Mutations in a minibinder against superoxide dismutase

The target is superoxide dismutase: MRAICVIGGDVSGIVEFVQDKPDHLMKVTGYLNNLPKGYHGIHIHEYGDVSNGCTSAGEHLNPFNKNHGGPMDAERHLGDLGNVYSKGKNCVTQVDIVDNMISLYGPHNILGRCLVVHAMKDDYGRGSNELSKITGNAGSRLGCGIIGVKHEPTVTF

The starting binder has 91 residues: NTEAKLQFILKKMAQYAKEFDQAFAEAFAKGKAGPEGMEKHIGLTPGFFVRDGKLILFLVMPVSGEVYEFELTEEEYLLLMKKNAEQQAQQ

Predicted structure:
Amino acid sequence: MRAICVIGGDVSGIVEFVQDKPDHLMKVTGYLNNLPKGYHGIHIHEYGDVSNGCTSAGEHLNPFNKNHGGPMDAERHLGDLGNVYSKGKNCVTQVDIVDNMISLYGPHNILGRCLVVHAMKDDYGRGSNELSKITGNAGSRLGCGIIGVKHEPTVTF
Amino acid sequence: NTEAKLQFILKKMAQYAKEFDQAFAEAFAKGKAGPEGMEKHIGLTPGFFVRDGKLILFLVMPVSGEVYEFELTEEEYLLLMKKNAEQQAQQ
Repeated sequence: MRAICVIGGDVSGIVEFVQDKPDHLMKVTGYLNNLPKGYHGIHIHEYGDVSNGCTSAGEHLNPFNKNHGGPMDAERHLGDLGNVYSKGKNCVTQVDIVDNMISLYGPHNILGRCLVVHAMKDDYGRGSNELSKITGNAGSRLGCGIIGVKHEPTVTF
Repeated sequence: NTEAKLQFILKKMAQYAKEFDQAFAEAFAKGKAGPEGMEKHIGLTPGFFVRDGKLILFLVMPVSGEVYEFELTEEEYLLLMKKNAEQQAQQ
């Protein structure tokens, strides 16, 4: 199955989610424009609700009530995809992530949820304040989009 | 040998986690909220991605700056992440 997210806001782009079967890895690929130079947290938030910009998307997708972590940590939110790195606003940022936790299938699938790109780096829960264990100190939401099922064109011979 | 390969990768993933924690501890000792000037070595890397149809683990060590690249099968990746989670739970 394929899903797609059109990111809008101060940051724009397109991100695709590909998972062949329910127990296969998720491949997350795409691009982002207008990201300031540096690291930016990227997370799946619980609600595909952009009625109040990215704020209405709610918190990180966290059905198992874990603390915030990095994508390679056992203690992480389901939606914790880590960071992307931008070379600056005039550069295209490549998104290239493989994840074993998020899924397009089952009761906690990401369809209809929101992908959010943040203003600051995700500290992977290693910061000195309480917010580190909640948001990773990634800050405000620069862009977001709803994750929907991608239309796949049929090739007929 | 698959087991020897995965144990070496697990050792490097543990080194990454330790160096990541060290970078934050050093910044905190200087009264900073997190590391500065090390941002090129933190974030997306380590990371898993596909390059030329192959699954790659790419590690950039936050303090030493050492770079590792490992080619994995999907079965190796899943076993690696299971073993990594088990090791983290014992800490």

The site combines a strand edge with surrounding loops. The binder's first strand pairs with the target backbone at Val98, its first helix lies against the target loop from Asp123 to Ser128, and its second helix reaches target Leu25, Met72 and Asn100. All structures and outcomes here are computed predictions, plausible but untested by experiment. Each mutant is compared with the baseline, the best design so far.

Problem: How does the starting binder respond to L44N/M81Q, in a loop and the second helix?

Solution: Predicted binding is greatly reduced. Binder Met81 rests against target Asn100, while Leu44 has no steady partner. Both mutations trade hydrophobic side chains for polar amides, which may weaken packing, but the mutant cannot be placed reliably and neither can be blamed alone.

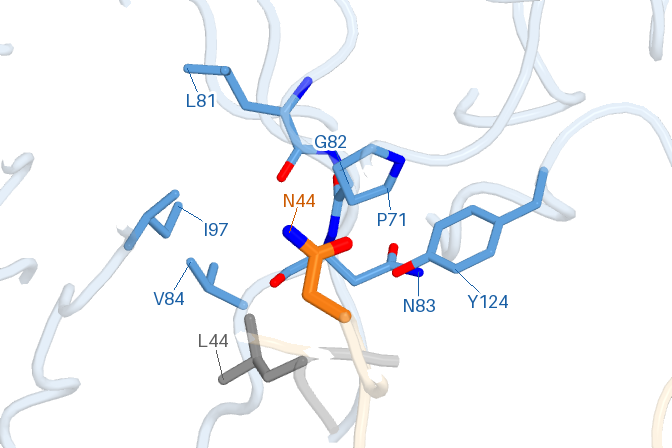
L44N is laid onto the earlier pose, with the old side chain gray, the new one orange, and target residues including Asn83, Val84 and Tyr124 blue. In every panel, a dashed line is a polar contact in that particular model; the text counts only contacts that most of the models share.

Problem: What does F24Y do in the first helix?

Solution: It is predicted to diminish binding. Binder Phe24 lies against target Asp123 and Arg126. Tyrosine adds only a hydroxyl, and without a trustworthy model of the complex, the contacts do not explain the loss.

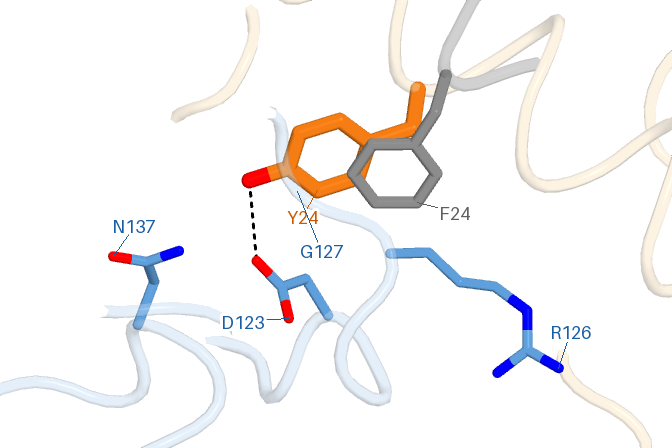
F24Y is shown with target Asp123, Arg126 and Gly127.

Problem: What follows from D21E/F28L, in the same helix?

Solution: Predicted binding is reduced. Binder Asp21 forms a salt bridge with target Arg126, and binder Phe28 covers target Gly127 and Ser128. A longer acid or the loss of a flat ring could spoil this fit, though the mutant's position is uncertain.

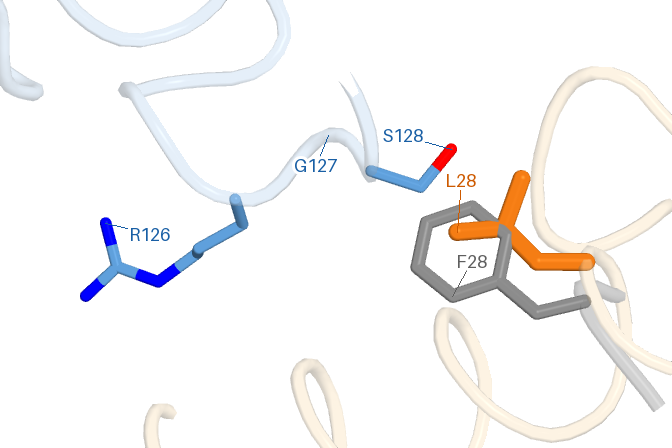
F28L is laid onto the earlier pose beside target Arg126, Gly127 and Ser128.

Problem: How does the loop mutation H41F fare?

Solution: It is predicted to diminish binding sharply. Binder His41 only grazes target Tyr39, and no dependable pose emerges for the mutant. Histidine's polar ring may support the loop in a way phenylalanine cannot.

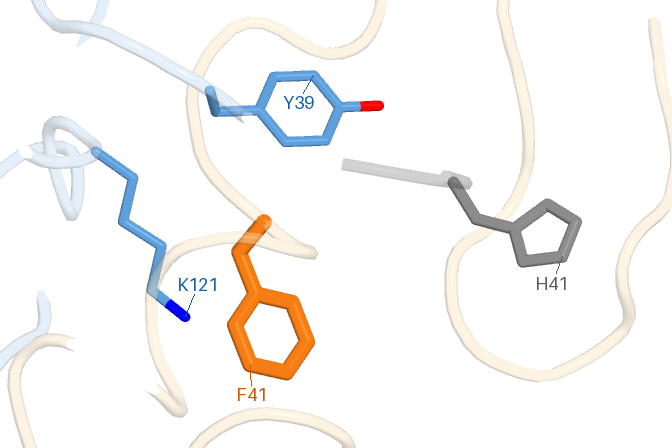
H41F is laid onto the earlier pose near target Tyr39 and Lys121.

Problem: What about the neighboring pair H41F/I42F?

Solution: Predicted binding is again greatly reduced. Binder Ile42 has no steady target contact to lose, and the new interface is unresolved. H41F alone does similar damage, so this says little about I42F.

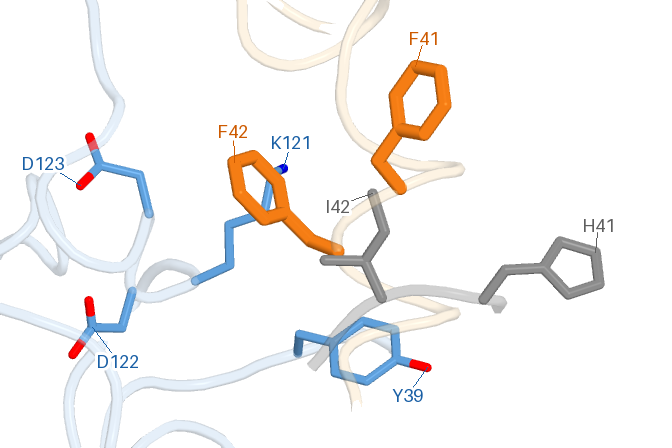
H41F/I42F is shown with target Tyr39, Lys121 and Asp123.

Problem: What is the effect of V50M in the first strand?

Solution: Predicted binding is reduced. Binder Val50 touches target Lys27. Methionine is longer and more flexible, but its contacts cannot be assigned with confidence, leaving the cause open.

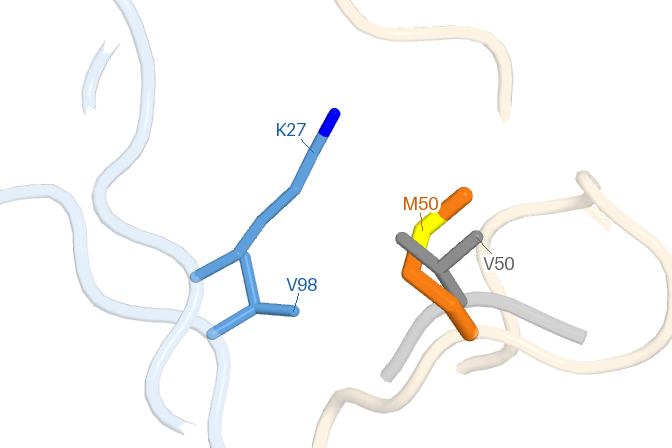
V50M is shown with target Lys27 and Val98.

Problem: How does that strand respond to F48A/V50M?

Solution: Predicted binding is improved, and this mutant becomes the baseline. Binder Ala48 gives up phenylalanine's packing against target Met72 and Val98 but keeps the backbone hydrogen bond to Val98. Binder Met50 reaches target Lys27 and Val98 and makes a backbone hydrogen bond to Asp96. Since V50M alone is unfavorable, removing the ring may make room for methionine to settle. F48A is not tested by itself.

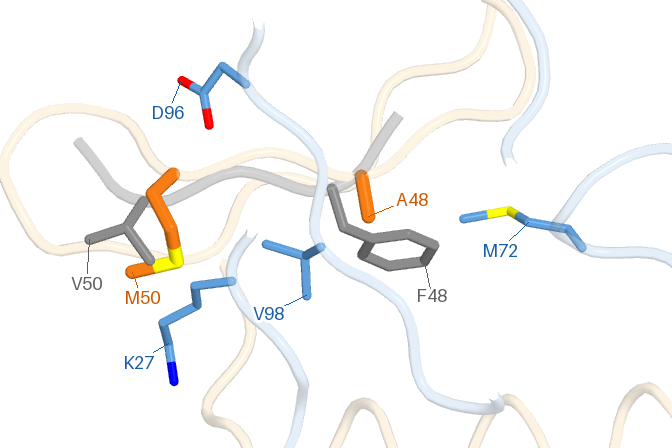
F48A/V50M is shown with target Lys27, Met72, Asp96 and Val98.

Problem: What does F20L/F24Y do in the first helix of this baseline?

Solution: It is predicted to boost binding greatly, and both mutations are carried forward. Beforehand, binder Phe20 touches only target Arg126, and binder Phe24 has no steady contact. Now Leu20 meets target Tyr124 and Arg126, and Tyr24 meets target Asp123 and Arg126. Binder Tyr16 and Leu59 also take over from Leu57 against target Met72. F24Y alone is unfavorable in the starting binder, so its fit here may depend on the smaller Leu20 or the altered strand.

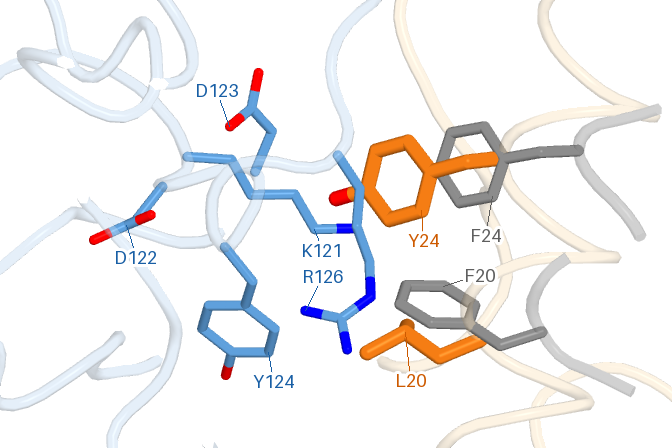
F20L/F24Y is shown with target Asp123, Tyr124 and Arg126.

Problem: How does D21E/Y24V, also in the first helix, compare?

Solution: Predicted binding is strongly reduced. Binder Glu21 loses aspartate's salt bridge to target Arg126, suggesting that geometry matters as well as charge. The small Val24 still touches target Arg126 but no longer reaches Asp123. Either loss could contribute.

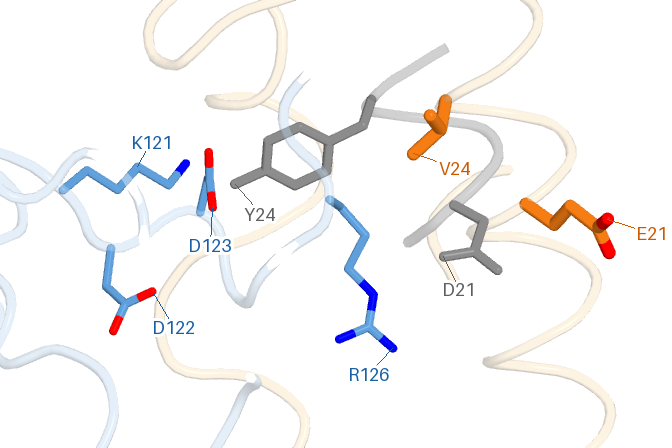
D21E/Y24V is shown with target Asp123 and Arg126.

Problem: What happens with L78H in the second helix?

Solution: Predicted binding is essentially unchanged, and the baseline keeps Leu78. That leucine sits against target Leu25, whereas histidine only brushes target Asp23 and Leu25. This hydrophobic contact seems to contribute little.

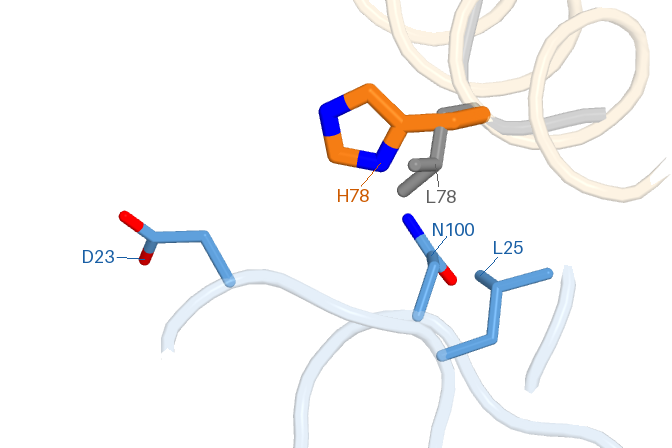
L78H is shown with target Asp23, Leu25 and Asn100.

Problem: What comes of P35D/L59I, in a loop and the second strand?

Solution: The pair is predicted to diminish binding greatly. Binder Pro35 lightly touches target Lys121, while its replacement puts a negative charge near target Asp123. Binder Ile59 loses leucine's contact with target Met72. Repulsion and lost packing are both plausible causes.

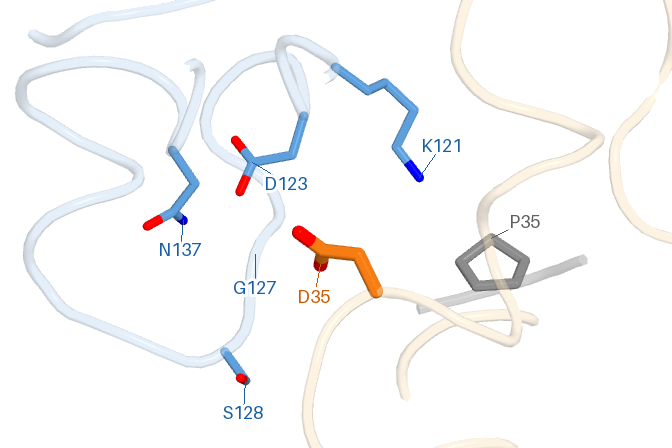
P35D is shown near target Lys121 and Asp123, with the old binder laid onto the new pose.

Problem: How does F28Q/A48E, in the first helix and first strand, fare?

Solution: Predicted binding is greatly reduced. Binder Phe28 spans target Arg126 to Ser128; glutamine keeps the Ser128 contact and hydrogen bonds to the Arg126 backbone. Binder Glu48 loses both packing and backbone pairing with target Val98 and only skims Asp96. A charged side chain probably suits this hydrophobic spot poorly, though the two effects are not separated.

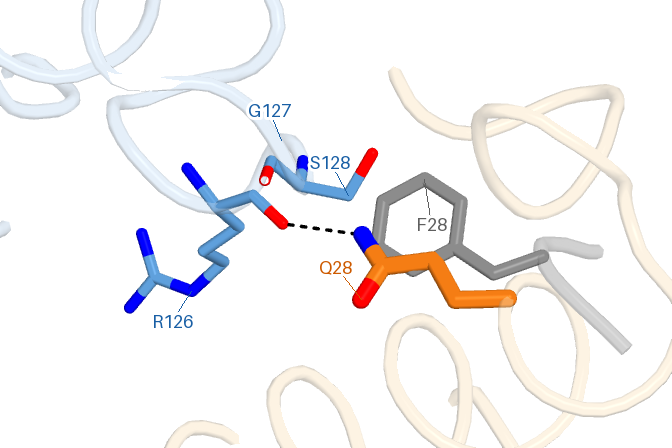
F28Q is shown with target Arg126, Gly127 and Ser128.

Problem: What does Y24Q/L55Y do in the first helix and second strand?

Solution: It is predicted to diminish binding steeply. The binder loses the ring that lies against target Asp123 and Arg126, and gains bulk where its Leu55 grazes target Leu25 and Val98. With no reliable pose, the cause remains uncertain.

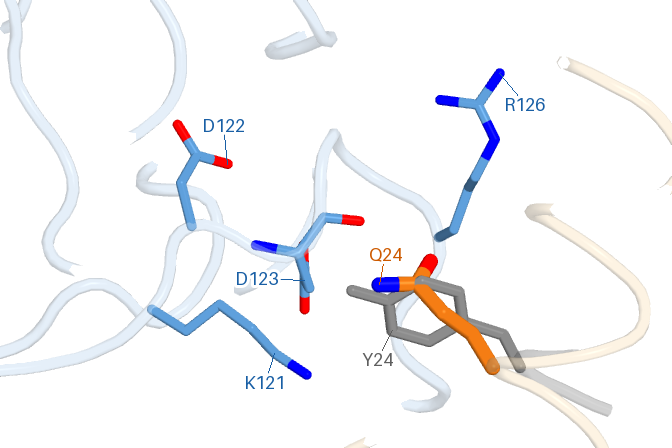
Y24Q is shown with target Asp123 and Arg126.

Problem: What is the effect of L20W/E39V, in the first helix and following loop?

Solution: Predicted binding is far reduced. Binder Trp20 keeps target Arg126 but loses Tyr124. Binder Glu39 brushes target Tyr39 and Tyr85, whereas valine contacts target Lys121 and Asp123. The binder shifts and its Asp21 salt bridge breaks, which may outweigh the new contacts.

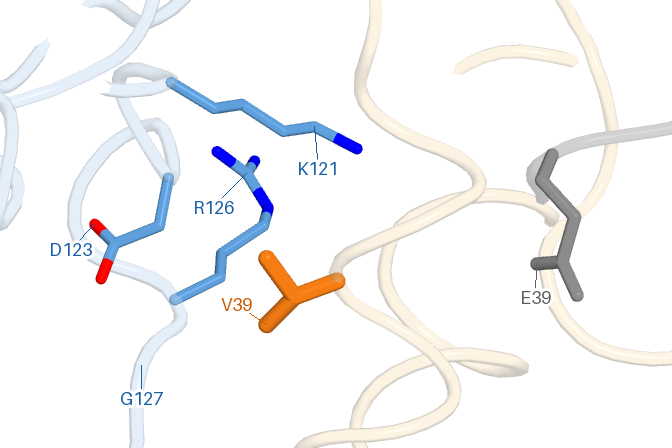
E39V is shown near target Lys121 and Asp123, with the old binder laid onto the new pose.

Problem: How do the same segments respond to Y24R/E39W?

Solution: Predicted binding is greatly reduced here too. Binder Trp39 reaches target Lys121, Asp123, Gly127 and Asn137, but the pose moves and the salt bridge disappears. Binder Arg24 loses target Asp123 and lies against the similarly charged Arg126. Added contacts apparently cannot make up for displacing the helix.

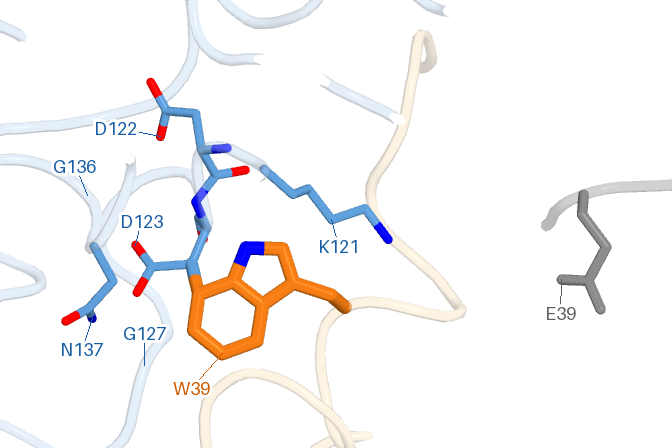
E39W is shown near target Lys121, Asp123 and Asn137, with the old binder laid onto the new pose.

Problem: What follows from the loop mutations I42F/T45N?

Solution: Predicted binding is about unchanged, so neither is kept. Binder Phe42 loses isoleucine's contact with target Tyr85. Binder Asn45, small and polar like threonine, preserves the packing against target Tyr39 and Asn83 and the hydrogen bond to the Asn83 backbone, which may explain the tolerance.

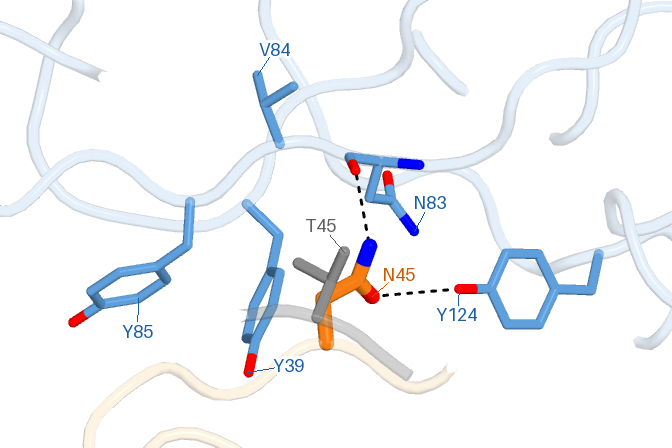
T45N is shown with target Tyr39, Asn83 and Tyr85.

Problem: What does F58R do in the second strand?

Solution: It is predicted to boost binding and joins the baseline. Binder Phe58 has no steady target contact, and arginine only grazes target Met72. Elsewhere, binder His41 gains a backbone hydrogen bond to target Tyr39, while binder Pro46 and Glu74 meet target Tyr124 and His24, respectively. The benefit may be indirect, since arginine's own contact does not explain it.

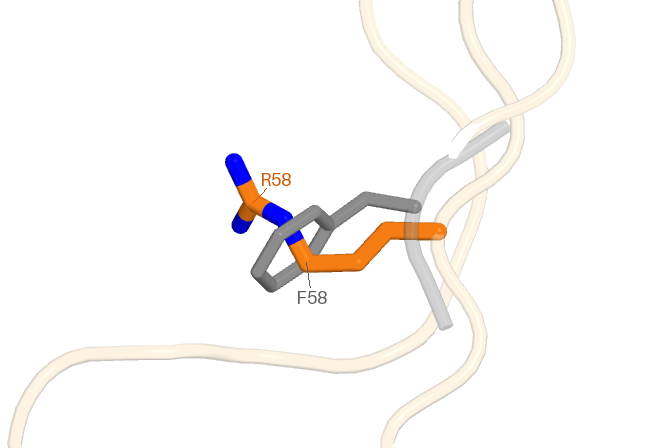
F58R is shown with no target residue close enough to draw.

The best design overall carries F20L/F24Y/F48A/V50M/F58R, and its predicted binding is greatly improved over the start. Its sequence is: NTEAKLQFILKKMAQYAKELDQAYAEAFAKGKAGPEGMEKHIGLTPGAFMRDGKLILRLVMPVSGEVYEFELTEEEYLLLMKKNAEQQAQQ

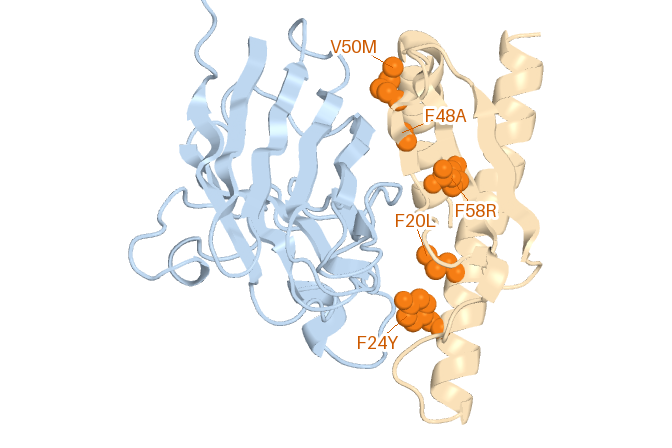
The final complex has the target in pale blue, the binder in pale orange, and side chains that differ from the start as orange spheres.

Against this target, the predictions favor a first helix fitted closely to the loop around target Arg126. On the binder, that means a medium hydrophobic residue at 20 together with tyrosine at 24, aspartate at 21 for the salt bridge, and a flat ring at 28. Along target Asp96 and Val98, they favor backbone pairing, with a small Ala48 accompanying the longer Met50.

The favored binder also surrounds target Met72 with Tyr16, Leu59 and Met81, while its Asn84 and Gln88 amides bond to that residue's backbone. It keeps His41 in the loop beside target Tyr39 and has arginine at 58. Binder positions 42, 45 and 78 appear more tolerant. The predictions disfavor phenylalanine at 41 and, judging from paired mutations, an acid at 35 or 48, polar replacements at 44 and 81, and changes that gain loop contacts at the cost of the salt bridge to target Arg126.